User: How does a small protein grip a site that combines a greasy patch, the hydrogen-bonding edge of a strand and a charged rim? The target is an NAD(P)H-dependent oxidoreductase from Marinococcus, and the binder is a 94-residue minibinder.

Target: MNRHDALVYVFPLWWWNMPAMLKLYIDRVWNYGYAYGPSRLSHQKVLWLTIAGAPRERFEKRYYDRMMEHYFNVGLANYVGICESQFHLLVQGIDPSAEHVDHLLQEAYDQGRNFDS

Starting binder: DPAFIVIEIDPDGRLVLRFDDDDDDDDDDDLLLLMAKLALEIIEGLADDDDKSDDRRFVVKASNGGYIIQFIIEIGKDGNVKIYIQKDDDDINR

Predicted structure:
Amino acid sequence: MNRHDALVYVFPLWWWNMPAMLKLYIDRVWNYGYAYGPSRLSHQKVLWLTIAGAPRERFEKRYYDRMMEHYFNVGLANYVGICESQFHLLVQGIDPSAEHVDHLLQEAYDQGRNFDS
Amino acid sequence: DPAFIVIEIDPDGRLVLRFDDDDDDDDDDDLLLLMAKLALEIIEGLADDDDKSDDRRFVVKASNGGYIIQFIIEIGKDGNVKIYIQKDDDDINR
């Protein structure tokens, strides 16, 4: 029987990264988990779901989307032994229309449904 | 400071979040509410996954940059979903 312990982080994107308060939490917790944890964390999955105000083209132009994906999945998750990590960027999150909110919510639902596949 | 998040279960068993805040600071509340809504939709997707061969456990953390809300989700292979909600960690300042 395989029990799935997974981590999901949902946050606004500030300066290509998570907000400082979430980073402080991770610095404190993952350092403890890293000391016990590369072998224990290797059985877990992570989903990073973040929302930015700018349109998607802003992030593709200079490969910022690839930069962030590499940082979160490889620089953070894989480095501490979490072998399965996914990064998902939502866009145009400042003052969205009700229709766009529905689109954002649908993307989040799809990520949850596909997370364990 | 936001006052609190009210979490309700509707008659269908779905988790519904409502942010109950002072009336002076709607934009900060809107971001926190959006983060919570996104987290709930991920949880709904996790619960709707067709591959229910085992019990599953997830930790979902949503942040508006000032607070972290933690959900612990347990999905049984029988389809039962348990959600535990924890307040922010003790070191988190606004």
């Amino acid at each position: 029987m395989n029990r799935h312990d997974a981590l999901v982080y949902v946050f606004p994107l500030w300066w290509w990264n998570m907000p400082a308060m979430l980073k402080l939490y991770i610095d404190r917790v993952w350092n403890y988990g890293y000391a016990y944890g590369p072998s224990r964390l290797s059985h877990q999955k992570v989903l990073w779901l973040t929302i930015a105000g700018a349109p998607r083209e802003r992030f593709e132009k200079r490969y910022y989307d690839r930069m962030m994906e590499h940082y979160f999945n490889v620089g953070l998750a894989n480095y501490v032994g979490i072998c399965e990590s996914q990064f998902h960027l939502l866009v145009q999150g400042i003052d969205p229309s009700a229709e766009h909110v529905d689109h954002l919510l649908q993307e989040a639902y799809d990520q949850g449904r596909n997370f364990d596949s | 400071d936001p006052a609190f998040i009210v979490i309700e279960i509707d008659p269908d068993g779905r988790l519904v979040l409502r942010f109950d805040d002072d009336d002076d600071d709607d934009d900060d509340d809107d971001l926190l509410l959006l983060m919570a809504k996104l987290a709930l939709e991920i949880i709904e997707g996790l619960a709707d996954d067709d591959d229910k061969s085992d019990d599953r456990r997830f930790v979902v953390k949503a942040s508006n940059g000032g607070y972290i809300i933690q959900f612990i989700i347990e999905i049984g292979k029988d389809g039962n979903v348990k959600i535990y909600i924890q307040k922010d960690d003790d070191d988190i300042n606004r």

Reply: It has to match shape, backbone pairing and charge together. The binder's first helix lies across the target's nonpolar strand residues and its helix around Y109, while the binder's third strand pairs with target A6, V8 and V10. All structures and binding outcomes here are computed, not measured. Each step adds mutations to the template, the best design so far.

User: Would the G45Y/D54M/V60Y variant bind less well than the starting template?

Reply: Yes, it is predicted to bind far less well, with no reliable placement on the target. Binder G45 lies near target Y109, G112 and R113, V60 touches target V8, and D54 touches target M1. The tyrosines may be too bulky, though no mutation is isolated.

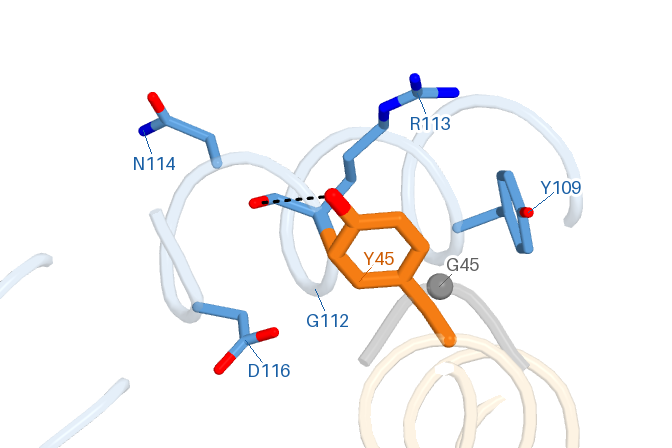
G45Y near target Y109, G112 and R113, with the old side chain gray, the new one orange and target residues blue. Dashes in these pictures mark polar contacts in a single prediction; the description keeps to bonds found in a majority of the models.

User: Would G45A/D48E/A62G disrupt binding?

Reply: Yes, predicted binding suffers. A45 adds contact with the target helix, E48 keeps the hydrogen bond to target Y109, and G62 loses a faint touch on target V10. But the binder shifts, and its R56 loses a salt bridge to target D116. Even a methyl at 45 may push the helices apart.

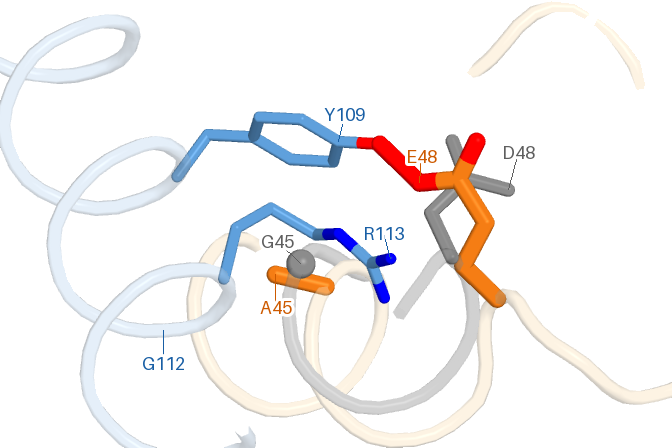
G45A and D48E beside target Y109, G112 and R113.

User: Would K37E/D49N outcompete the template?

Reply: Plausibly not; they look evenly matched in the predictions. N49 removes a negative charge near target D116 and hydrogen-bonds to the backbone of target R113, while residue 37 still only grazes target L105. The tidier chemistry brings no evident gain.

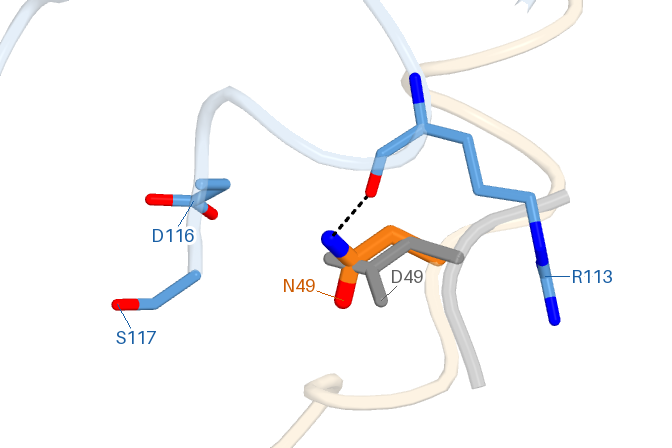
D49N with target R113, D116 and S117.

User: How would L31F/D50V change the interaction?

Reply: It is expected to weaken it. F31 loses leucine's contact with target P12, and valine cannot make D50's salt bridge to target R113. Either loss could matter.

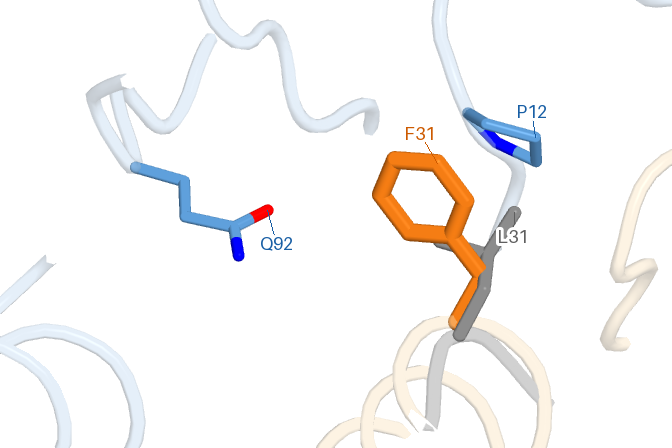
L31F near target P12 and Q92.

User: Would D48N/A62V bind less well?

Reply: No, about as well, by prediction. N48 gives up the hydrogen bond to target Y109, while V62 meets target V10 more fully, though binder L38 leaves it. The changes may cancel, or each may matter little.

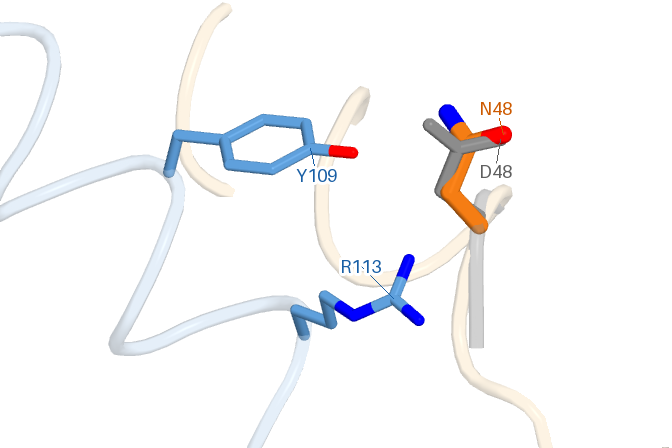
D48N beside target Y109 and R113.

User: Would G45M/S63L disrupt binding?

Reply: Yes, severely: the prediction finds no dependable binding arrangement. Methionine puts a long side chain where glycine faces the target helix, and leucine enlarges a residue whose backbone pairs with target V10. Crowding at either is possible.

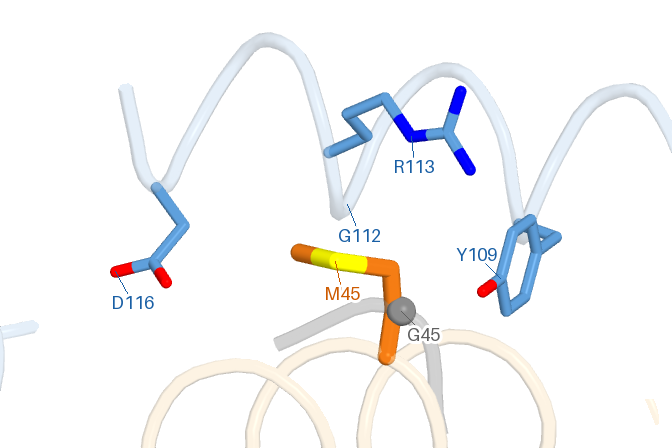
G45M with target Y109, G112, R113 and D116.

User: Would L46T/V59M/D91Q outcompete the template?

Reply: No, it is predicted to lose. The smaller, polar T46 no longer reaches target F115. M59 loses valine's backbone hydrogen bonds to target A6 and V8, and the binder shifts, so weakened strand pairing is a likely contributor. Loop residue 91 has little target contact either way.

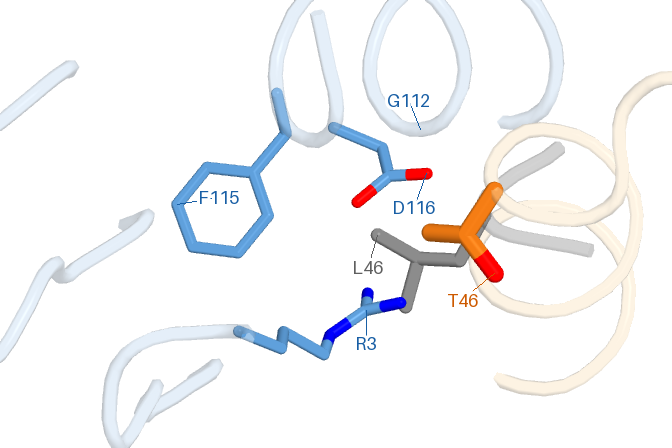
L46T with target R3, G112, F115 and D116.

User: How would M35A/G45A/N93E change the interaction?

Reply: It would weaken it, in the model. Binder M35 covers target V10, F11, P12 and I51, whereas alanine only brushes V10. A45 again meets the target helix and the binder again shifts, while residue 93 stays clear. Lost nonpolar burial and crowding could both contribute.

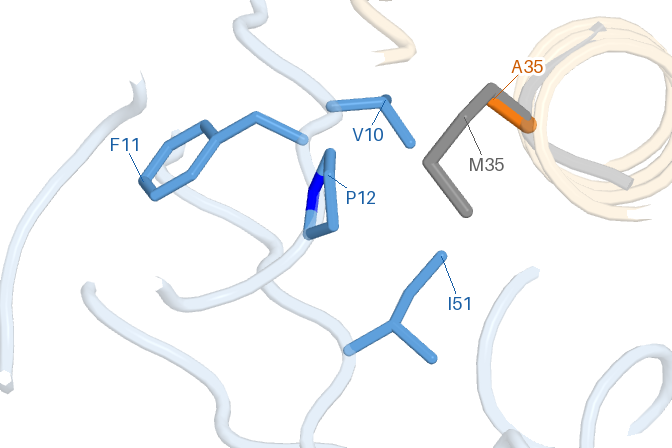
M35A with target V10, F11, P12 and I51.

User: Would I42D/D49H/F58P bind less well?

Reply: Yes, far less well by prediction, and no convincing complex forms. Aspartate puts charge where I42 nestles among target V8, L47, L49 and A108. Proline suits strands poorly and removes F58's ring from target A6 and F115. Both seem likelier causes than H49, which removes a negative charge near target D116.

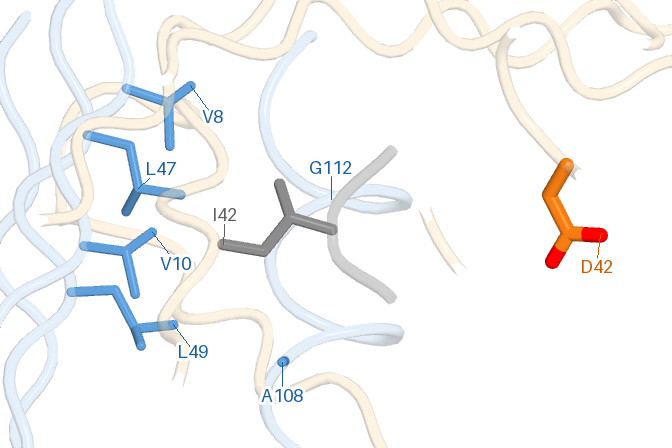
I42D, laid onto the earlier design's pose, among target V8, L47, L49 and A108.

User: Would E41S/D91P disrupt binding?

Reply: No, it enhances predicted binding and becomes the template. S41 keeps glutamate's contacts with target L105, A108 and Y109, perhaps fitting that largely nonpolar surface better without the charge. P91 loses a faint contact with target R28 and might stiffen its loop. Neither can be credited alone.

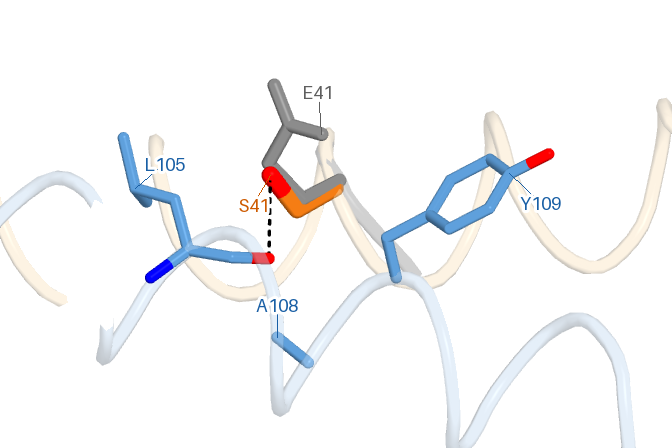
E41S against target L105, A108 and Y109.

User: Would M35F/I68V outcompete this template?

Reply: No, it is expected to lose badly. F35 touches the same target residues as methionine, but binder L31 leaves target P12, so the rigid ring may fit awkwardly. On the fourth strand, the shorter V68 loses target Y25 and only skims L22.

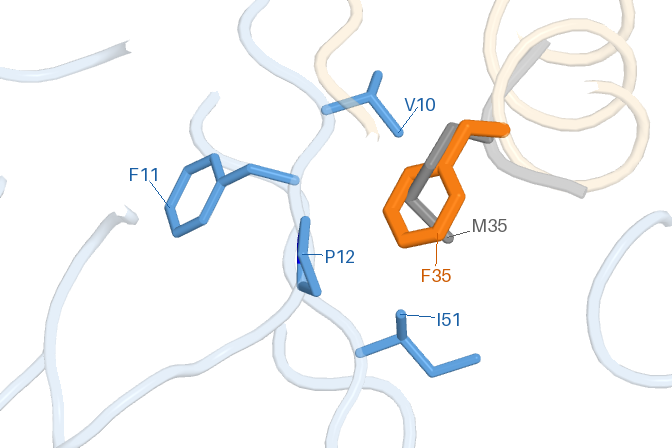
M35F with target V10, F11, P12 and I51.

User: How would L46I/V59L/K61T change the interaction?

Reply: It is predicted to strengthen it, and this becomes the template. I46 keeps target F115 and adds a backbone hydrogen bond to G112. L59 preserves strand pairing and also reaches target H4. T61 loses lysine's hydrogen bond to target Y25 but stays paired with V8 and V10. Threonine favors strands, which may help, though the credit is shared.

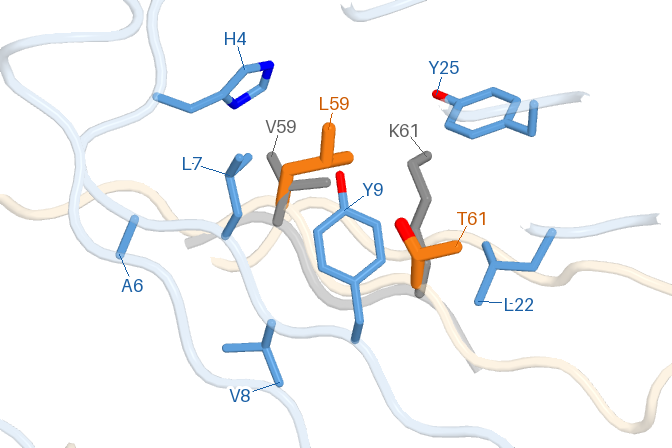
K61T and V59L beside target H4, A6, L7, V8, Y9 and Y25.

User: Would E44K/S63L bind less well?

Reply: Yes, far less well, as modelled. K44 still rests against target Y109, and L63 keeps its backbone bond while adding target P19 and M21. Binder I46 loses its bond to target G112. The contacts don't explain so large a drop; reversed charge or bulk might.

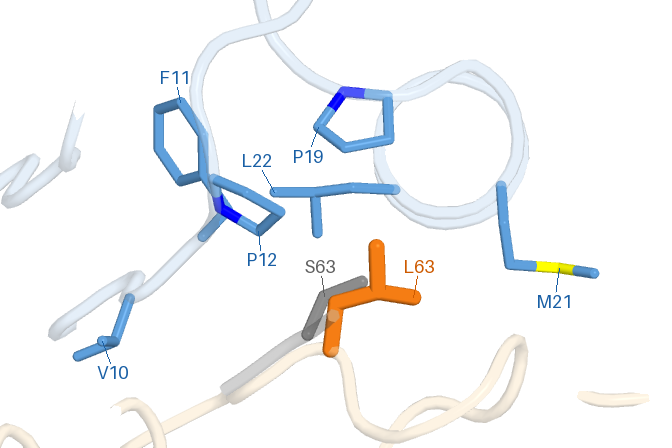
S63L near target V10, P19 and M21.

User: Would K37R/S63N/Q70K disrupt binding?

Reply: Yes, predicted binding drops sharply. R37 gains contact with target L105, and N63 reaches target L22 as binder I68 loses it. K70 lacks the hydrogen bond that the template's Q70 makes to target Y25. A larger residue at 63 may be displacing a useful neighbor.

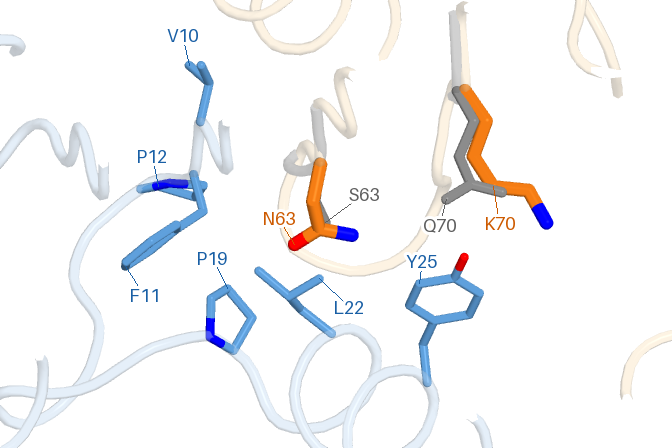
S63N and Q70K with target V10, L22 and Y25.

User: Would L38K/G45M outcompete the template?

Reply: No, it is predicted to lose heavily. Binder L38 sits among target V10, I51, L104, L105 and A108, a poor setting for a charge, and lysine leaves V10, L105 and A108. The binder shifts, and M45 finds no stable contact. Both mutations are suspect.

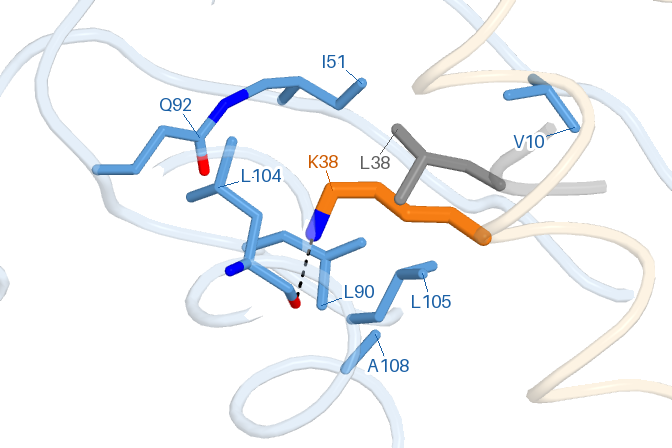
L38K among target V10, I51, L90, L104, L105 and A108.

User: How would L31T/V60M/Q70L change the interaction?

Reply: It would weaken it greatly, according to the prediction. T31 picks up target P12 and M60 still touches target V8, but L70 cannot hydrogen-bond to target Y25, and binder I46 loses its bond to target G112. The longer residue at 60 may disturb how the helix sits.

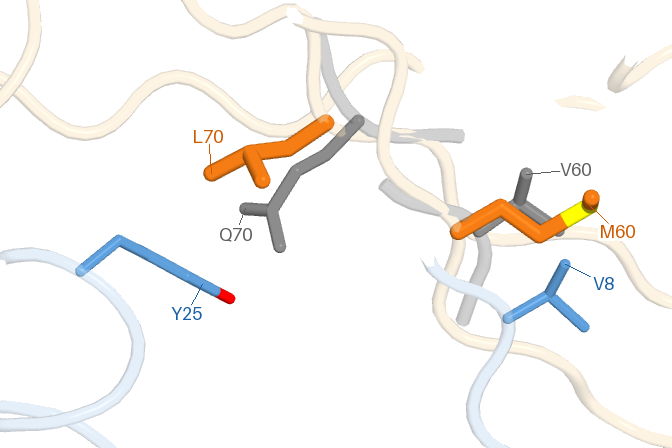
V60M and Q70L with target V8 and Y25.

User: Would F58Y/V60F bind less well?

Reply: Yes, it is expected to bind less well. Y58 keeps target A6 and F115 and adds a hydrogen bond to D116, while F60 still meets target V8. Yet binder I46 again loses its bond to target G112, which hints that bulk on this strand unsettles the helix.

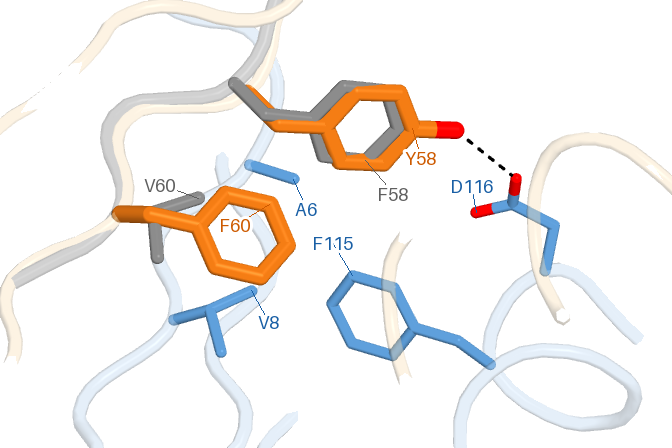
F58Y and V60F with target A6, V8, F115 and D116.

User: Which design comes out best, and what does this target want?

Reply: The best carries E41S/L46I/V59L/K61T/D91P. It is predicted to bind far better than the start, with a confidently modelled interface.

Final binder: DPAFIVIEIDPDGRLVLRFDDDDDDDDDDDLLLLMAKLALSIIEGIADDDDKSDDRRFLVTASNGGYIIQFIIEIGKDGNVKIYIQKDDDPINR

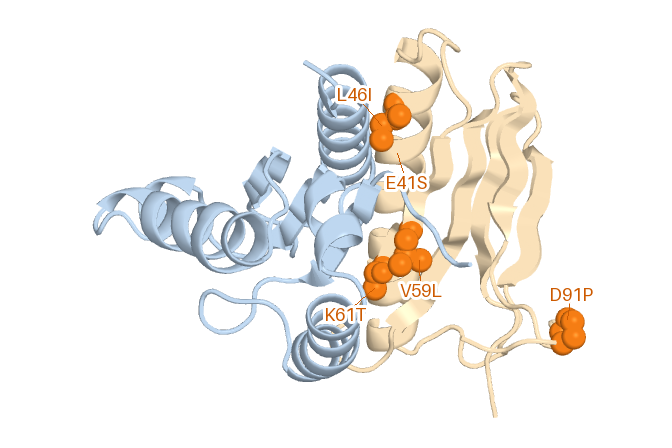
The final complex, with the target pale blue, the binder pale orange and side chains that differ from the start as orange spheres.

Reply: Because mutations came in groups, preferences at single positions are inferences. On the binder's helix, the predictions favor flexible methionine at 35 and aliphatic residues at 38, 42 and 46, covering the target's nonpolar surface from V10 to F115. Facing the target helix, they favor small, uncharged serine at 41 and glycine at 45.

Along the third strand, they favor unbroken backbone pairing with target A6, V8 and V10, using phenylalanine at 58, leucine at 59 and compact residues at 60, 61 and 63. Binder I68 and Q70 supply nonpolar contact and a hydrogen bond around target Y25, while 48 and 49 appear to tolerate asparagine.

The predictions argue against added bulk at 45, 60 or 63, charge at 38 or 42, shrinking 35 or 68, and proline in the paired strand.